The target was a DUF960 domain-containing protein from Mycoplasmatota.

Target sequence: MMKHKCTFSRSTRYLTRGISETVPLEIQIFMWSEIDKVVVAEQVDYLQVFEFKVKENHIEIEHRQEDPAYKKVHKVKKLNDYISLDQIKVFVIDDIDHSTMLLSSEY

Starting antibody Fv, with heavy (HC) and light (LC) chains each numbered sequentially: VH: EVQLVESGGGVVQPGRSLRLSCAASGFTFSKRGMHWVRQAPGRGLEWVAVISHDGSEKHYVDSVKGRFTISRDNSKNTLYLQMNSLRAEDTAVYFCASQGQYNPYYLEYWGQGTLVTVSS VL: DIQMTQSPSSLSASVGDRVTITCRASQSVEYLLNWYQQKPGKAPNLLIFAIDLHVSGVPSRFSGSGSGTEFTLTISSLQPEDFAAYYCLQSLGYPWTFGQGTRLEIK

Structure prediction before any mutation:
């Protein structure tokens, strides 16, 4: 059975209202750029997960996928408007002809 | 159900003043930067001014500096543009627009505009 | 100030055609390049932001691309409702600046 071919094509990227109301644009761009790296490596799952933990001086962003297993934790310098991200989980889902970034609460 | 409704446009002679208002509803006005954008008849869009969500920061296009003042009243969910020393080249439809709450780099909500005509 | 030069200024095309509109910045605007559609007598609507991210509800036939100082909006299969004016907007620096606009006429 042929595995779904995930491209996360730059020409068909969408995001929900929840993302636009919760996640700063620079963090959105960061998440897409991390997905691009996984796509270039041709080891990409249709579901990408980003999980945020706000710390005293930085934000930890865990990027993961299930198959093939991949996990990377990033430390990002904390800015005042990042407090809204604490304990937020973001999904990015490739649906063949488009992909969507959304809050896990919107799934 | 987001609405931005501009008012206060009209026909005035050069050198006179007008005050535009923009009534906002359907979103949290006090959390968003607000902008004025204008469009002369048959012409393109021109960004005019911005005010931050709390009113602490304001910016203007050079052609209106010293003549126009952007302001807001968060208790009334209203944006204002005071236009003094009006010139013929200020003739345009004036739109108010709201930036995104956490994405302040685009104009998300727009009103339908109010026409300002400056002529003798 | 950052000048935005948009081309063509007007364009006629048939339903089903592929249409490309170009916007050039006088200096890099990074990823802060947005595209708006304005139908006659109406307010502009945001189509695409951050070069290539779609607003919810925007048809997938619209796509953005580019980097640095040169950007394109493409309509892959023109529809009758795409008759409108199109504007790029840079939001990296104040004053924000629009391109001069492209009026798209459907034959």
């Amino acid at each position: 059975m042929m595995k779904h071919k995930c491209t996360f094509s730059r020409s068909t990227r969408y995001l929900t209202r929840g993302i636009s109301e919760t996640v700063p644009l620079e963090i959105q761009i960061f998440m897409w750029s991390e997905i691009d790296k996984v796509v270039v490596a041709e080891q990409v799952d249709y579901l990408q997960v980003f999980e945020f933990k706000v710390k005293e001086n930085h934000i930890e962003i865990e990027h993961r996928q299930e198959d093939p297993a991949y996990k990377k934790v990033h430390k990002v310098k904390k800015l005042n408007d990042y407090i809204s991200l604490d304990q937020i989980k973001v999904f990015v889902i490739d649906d063949i002809d488009h992909s969507t970034m959304l809050l896990s609460s919107e799934y | 159900e987001v609405q931005l409704v501009e008012s206060g446009g009209g026909v005035v002679q050069p050198g006179r003043s007008l005050r535009l208002s923009c009534a906002a509803s359907g979103f949290t006005f006090s959390k968003r930067g607000m902008h004025w954008v204008r469009q002369a008849p048959g012409r393109g869009l021109e960004w005019v001014a911005v005010i931050s969500h709390d009113g602490s920061e304001k910016h203007y296009v050079d052609s209106v500096k010293g003549r126009f003042t952007i302001s807001r009243d968060n208790s009334k969910n209203t944006l204002y543009l005071q236009m003094n020393s009006l010139r013929a080249e200020d003739t345009a439809v004036y739109f108010c627009a709201s930036q995104g709450q956490y994405n302040p780099y685009y104009l998300e909500y727009w009103g339908q505009g109010t026409l300002v005509t400056v002529s003798s | 100030d950052i000048q935005m030069t948009q081309s063509p200024s007007s364009l006629s095309a048939s339903v089903g055609d592929r249409v490309t509109i170009t916007c050039r910045a006088s200096q890099s605007v990074e990823y802060l390049l947005n595209w708006y559609q304005q139908k006659p007598g109406k307010a502009p609507n945001l189509l695409i932001f951050a070069i290539d991210l779609h607003v919810s509800g925007v048809p997938s036939r619209f796509s953005g691309s580019g980097s640095g100082t040169e950007f394109t909006l493409t309509i892959s299969s023109l529809q009758p409702e795409d008759f409108a004016a199109y504007y790029c907007l840079q939001s990296l620096g104040y004053p924000w600046t629009f391109g001069q606009g492209t009026r798209l006429e459907i034959k």

All structures were computer models, and the effects on binding were predicted from them rather than measured.

## Mutant 1: LC V55L

LC V55, in CDR-L2, only grazed target Y14. The predicted change in binding for V55L was a large increase, and the mutant became the working design. The leucine lightly touched target Y14, L15 and S20. Nearby, LC H54 and S56 gained main-chain hydrogen bonds with target L15 and LC L53 packed against it, although H54 left T12. The larger side chain probably helped by seating the loop along the target's R13–L15 strand.

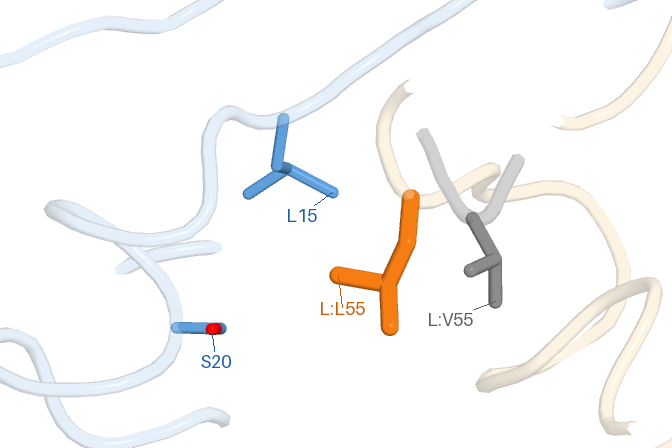
LC V55L beside target L15 and S20, with the old side chain in gray, the new one in orange and target residues in blue. Throughout, dashed lines are the polar contacts of just the one model drawn; a bond that most other predictions lack is treated as absent in the text.

## Mutant 2: HC N103G, LC A50L

HC N103, in CDR-H3, hydrogen-bonded to target Q28 and the backbone of S20 and L25. Both it and LC A50, in CDR-L2, packed against target L25. Given N103G/A50L, the binder was expected to bind far worse, and the pair was discarded. No reliable complex emerged. Glycine may have removed a polar anchor, or leucine may have crowded L25.

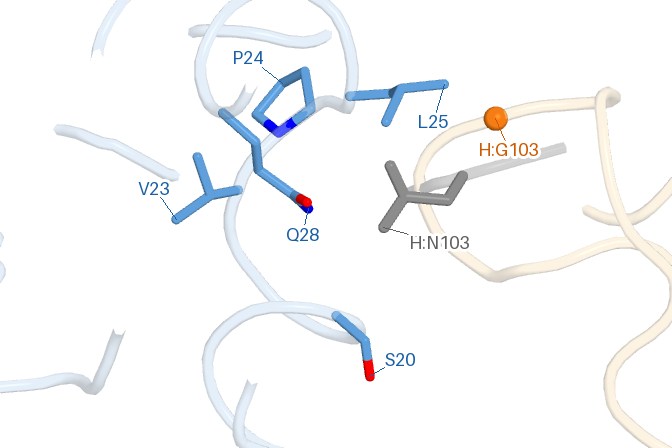
HC N103G with target S20, V23, P24, L25 and Q28.

## Mutant 3: HC Y109R, LC H54K

HC Y109, in CDR-H3, hydrogen-bonded to target R17. LC H54 paired its main chain with target R13 and L15, made a further bond to the R13 backbone and lay against Y14. The Y109R/H54K mutations boosted predicted affinity, and both were carried forward. K54 kept the pairing and the Y14 contact but lost the extra bond, while R109 brought a like charge near R17. These contacts did not explain the gain.

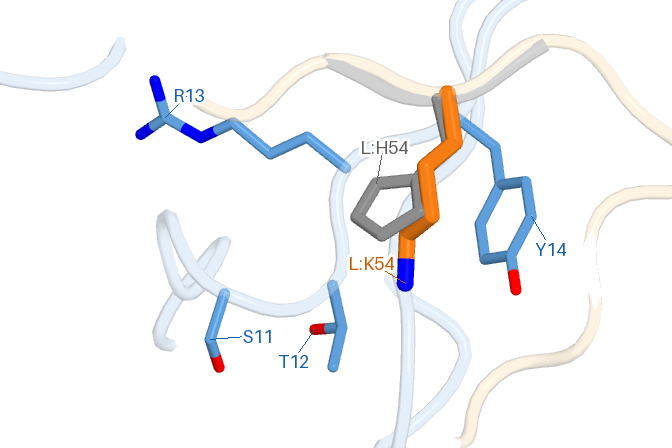
LC H54K with target S11, T12, R13 and Y14.

## Mutant 4: LC L32E/D52E

LC L32, in CDR-L1, brushed target L25, and LC D52, in CDR-L2, had only marginal contact with target R10 and R13. L32E/D52E rendered the binder less potent in the model and was not kept. Yet E52 formed salt bridges with both arginines, and HC R32 gained one with target E21. Placing the charged E32 beside hydrophobic L25 may have cost more than these exposed ion pairs returned.

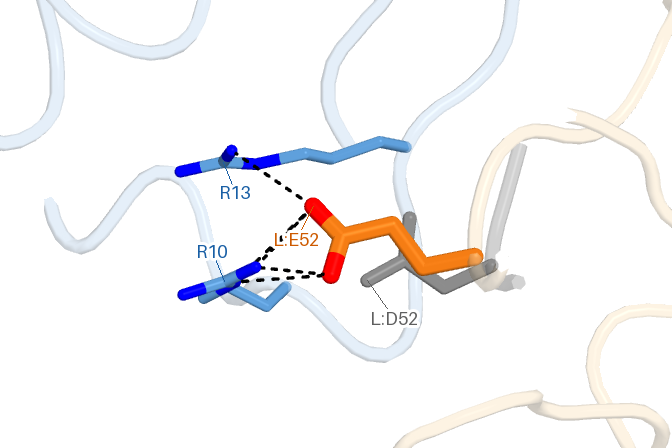
LC D52E with target R10 and R13.

## Mutant 5: LC L53N

LC L53 packed against target R13, L15 and W32. L53N was predicted to underperform the working design by a wide margin and was dropped. The binder could no longer be placed with confidence. Asparagine is close to leucine in size but polar, so this site probably required a hydrophobic side chain.

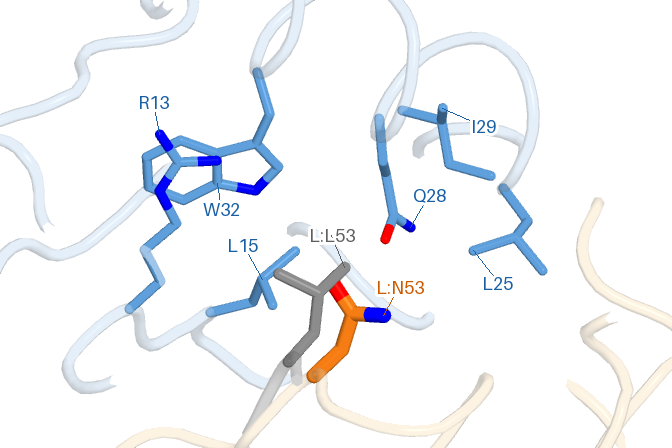
LC L53N among target R13, L15, L25, Q28, I29 and W32.

## Mutant 6: LC K54V

LC K54 rested on target Y14 while its main chain bonded to R13 and L15. The computed effect of K54V was a large decrease in binding, so lysine stayed. The models gave no dependable binding mode. Valine, short and branched near the backbone, may have failed to cover Y14 as lysine and histidine had.

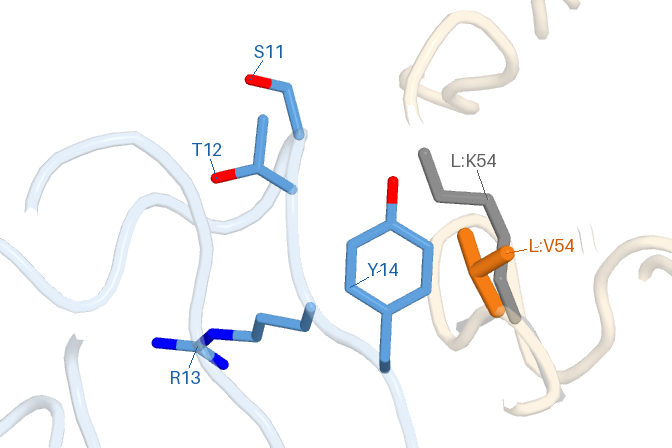
LC K54V with target S11, T12, R13 and Y14.

## Mutant 7: HC Y102V/N103I

HC Y102, in CDR-H3, lay against target E21, T22, P24 and D81. HC N103 bonded to the backbone of target S20, V23 and L25 and packed on L25. With Y102V/N103I, the binder was predicted to bind less well, and neither mutation was retained. V102 reached only E21 and T22, and I103 touched S20 and L25 without hydrogen bonding. The loss of either aromatic surface or polar anchoring could have been responsible.

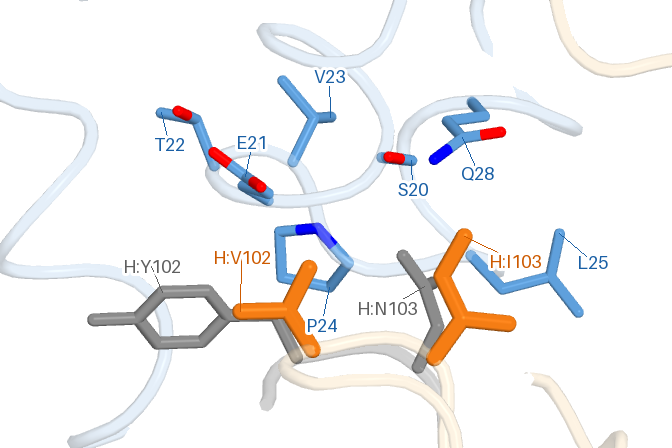
HC Y102V/N103I with target S20 to L25 and Q28.

## Mutant 8: HC G100P, LC D52L

HC G100, in CDR-H3, had no consistent target contact, and LC D52 only skirted target R10 and R13. G100P/D52L raised the modelled affinity and gave the new working design. L52 packed against both arginines, while P100 lightly touched target S20 and E21. HC R32 also gained a salt bridge to E21, and LC L55 settled against target L15. Leucine may have suited the arginines' aliphatic stems and proline may have stiffened CDR-H3, but their contributions were not separated.

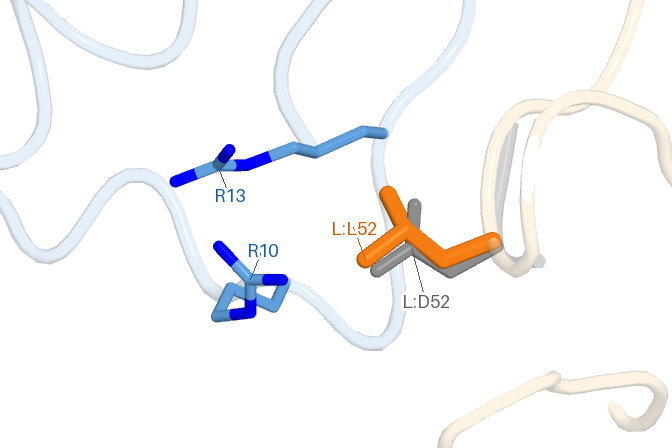
LC D52L with target R10 and R13.

## Mutant 9: HC Y102S, LC A50I

HC Y102 now contacted target T22 and S84, and LC A50 sat against target L25. Y102S/A50I made the binder a much weaker partner in the prediction and was set aside. S102 made backbone hydrogen bonds to E21 and T22 but left S84. I50 still touched L25, whereas LC F49 no longer did, and LC S56 lost a bond to target L15. The new bonds perhaps could not replace the ring, or isoleucine displaced its neighbour.

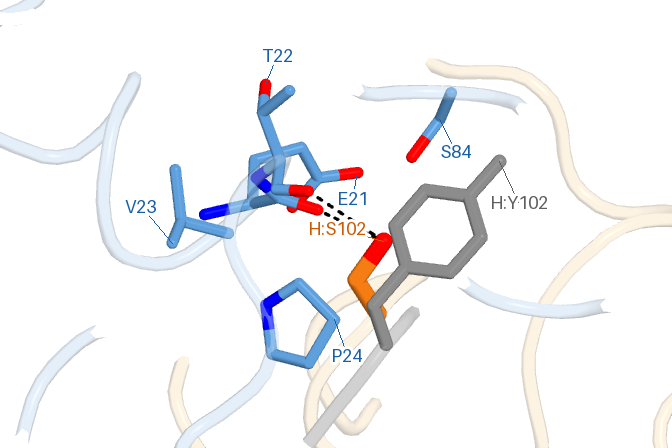
HC Y102S with target E21, T22, V23, P24 and S84.

## Mutant 10: HC E108D, LC L53V

HC E108, in CDR-H3, formed a salt bridge with target R17 and lay near the like-charged E21. LC L53 contacted target R13 and W32. In the calculations, E108D/L53V fell far short of the working design, which was left unchanged. D108 preserved both charge interactions, but V53 touched L15 in place of R13 and W32, and LC K54 and S63 lost contact with target S11. Valine's shorter reach was the likelier cause, consistent with the sensitivity seen in L53N.

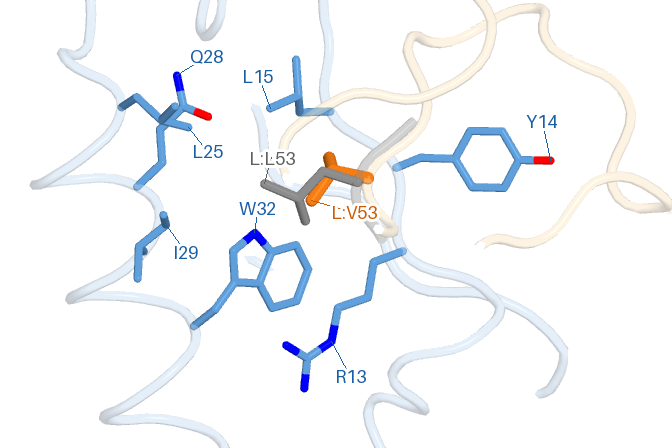
LC L53V among target R13, Y14, L15, L25, Q28, I29 and W32.

## Mutant 11: HC R109Y

HC R109 lay against target R17 despite their shared charge. Predicted binding was essentially unchanged by the reversion R109Y, and arginine was kept. The tyrosine only grazed target R17 and E21. This position therefore seemed to contribute little, suggesting that LC H54K had supplied the gain in mutant 3, although the background had since changed.

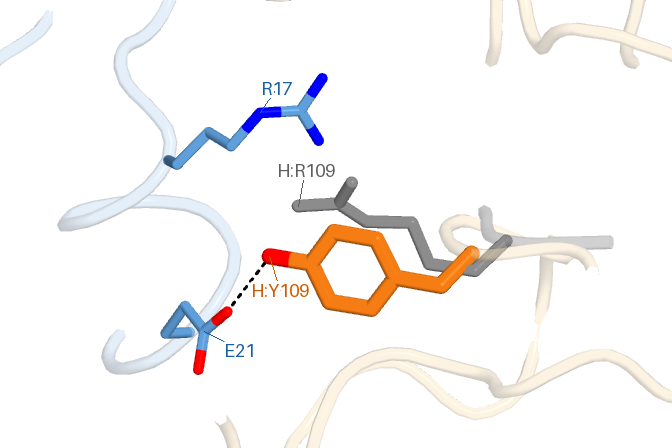
HC R109Y with target R17 and E21.

## Mutant 12: LC K54H/L55E

LC K54 bonded to the backbone of target S11, R13 and L15 and covered Y14, while LC L55 packed against L15. A binder carrying K54H/L55E was expected to bind far worse, so both were rejected. No credible docked structure was obtained. Because histidine had been accommodated earlier, the main fault probably lay in setting a carboxylate against hydrophobic L15.

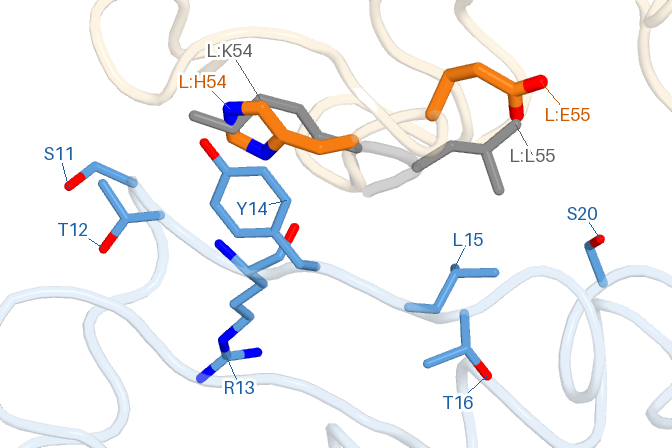
LC K54H/L55E with target S11 to T16 and S20.

## Mutant 13: HC N103V, LC F49I

HC N103 bonded to the backbone of target S20, V23 and L25 and packed against P24 and L25. The framework residue LC F49 contacted target L15 and L25. N103V/F49I compromised predicted affinity and was not adopted. Both new side chains met the target only loosely, and new bonds from HC Y106 and E108 to target S20 apparently did not compensate. Valine could not donate a side-chain hydrogen bond, and isoleucine probably filled the space between the leucines less well.

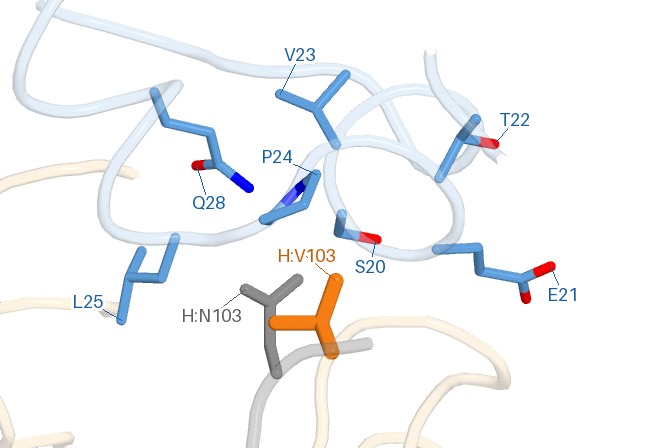
HC N103V with target S20 to L25 and Q28.

## Mutant 14: LC K54Y/S56L

LC K54 ran along target S11–L15, and LC S56 bonded to the L15 backbone through both its main chain and its hydroxyl. K54Y/S56L left the binder far less potent in the model and was abandoned. The main-chain pairing survived, with Y54 packing against target R13 and Y14, and L56 against Y14 and T16. However, the hydroxyl bond was gone, LC L52 lost target R10 and R13, and LC L53 lost R13. The added bulk may have shifted the loop.

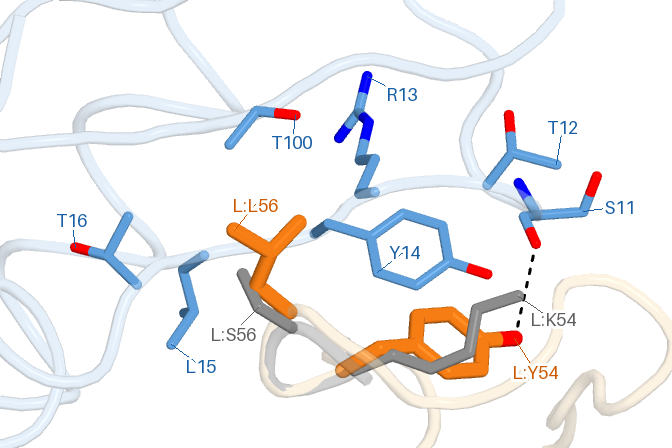
LC K54Y/S56L with target S11 to T16 and T100.

## Mutant 15: HC N103S

HC N103 was again tied to the backbone of target S20, V23 and L25, with packing on P24 and L25. N103S was predicted to outperform the working design and replaced it. Serine kept the V23 and L25 bonds and the L25 packing but gave up S20 and P24. HC Y102 gained target D81, while target E21 lost both its salt bridge with HC R32 and its unfavourable proximity to HC E108. A smaller donor may have let the loop sit more comfortably.

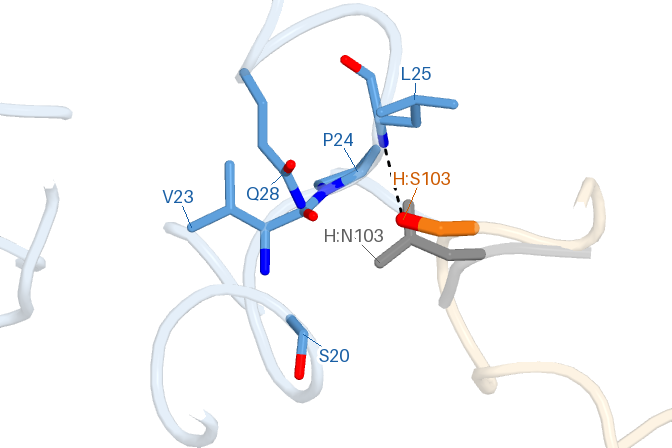
HC N103S with target S20, V23, P24, L25 and Q28.

## Requirements of the target

The best design combined HC G100P/N103S/Y109R with LC D52L/H54K/V55L. It was predicted to bind far better than the starting antibody, through a confidently modelled interface.

Final sequence: VH: EVQLVESGGGVVQPGRSLRLSCAASGFTFSKRGMHWVRQAPGRGLEWVAVISHDGSEKHYVDSVKGRFTISRDNSKNTLYLQMNSLRAEDTAVYFCASQPQYSPYYLERWGQGTLVTVSS VL: DIQMTQSPSSLSASVGDRVTITCRASQSVEYLLNWYQQKPGKAPNLLIFAILLKLSGVPSRFSGSGSGTEFTLTISSLQPEDFAAYYCLQSLGYPWTFGQGTRLEIK

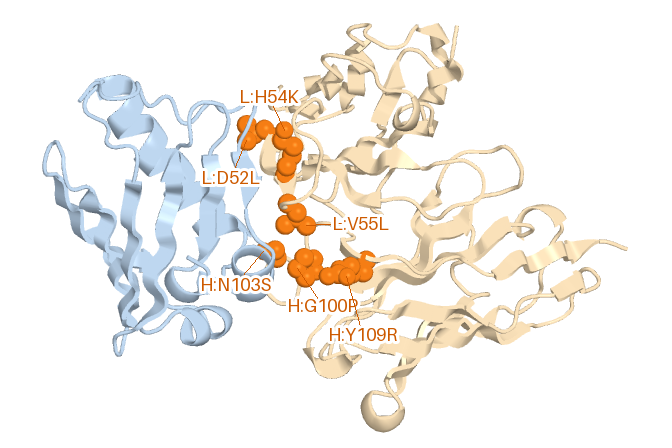
The whole final complex, with the target in pale blue, the binder in pale orange and side chains that differ from the start as orange spheres.

The predictions favoured a CDR-L2 whose main chain, at LC 54 and 56, paired with the target's R13–L15 strand, supported by hydrophobic side chains. The clearest preferences were leucine at LC 53, against target R13, L15 and W32, leucine at LC 55, beside L15, and lysine over valine at LC 54, on Y14. Paired mutations more tentatively supported leucine at LC 52, serine at LC 56, and phenylalanine and alanine at LC 49 and 50, which joined LC Y31 and HC Y105 around target L25.

In CDR-H3, the models favoured a small hydrogen-bond donor at HC 103 for the backbone of target V23 and L25, and probably tyrosine at HC 102, over T22 and P24. HC E108 paired with target R17, while HC 109 accepted arginine or tyrosine.

The features to avoid, judging by the predictions, were polar or charged groups against target L15, W32 and the hydrophobic side chain of L25, shorter residues at LC 53, extra bulk at LC 50 or at 54 and 56 together, and loss of the donor at HC 103. Added salt bridges did not by themselves ensure better predicted binding.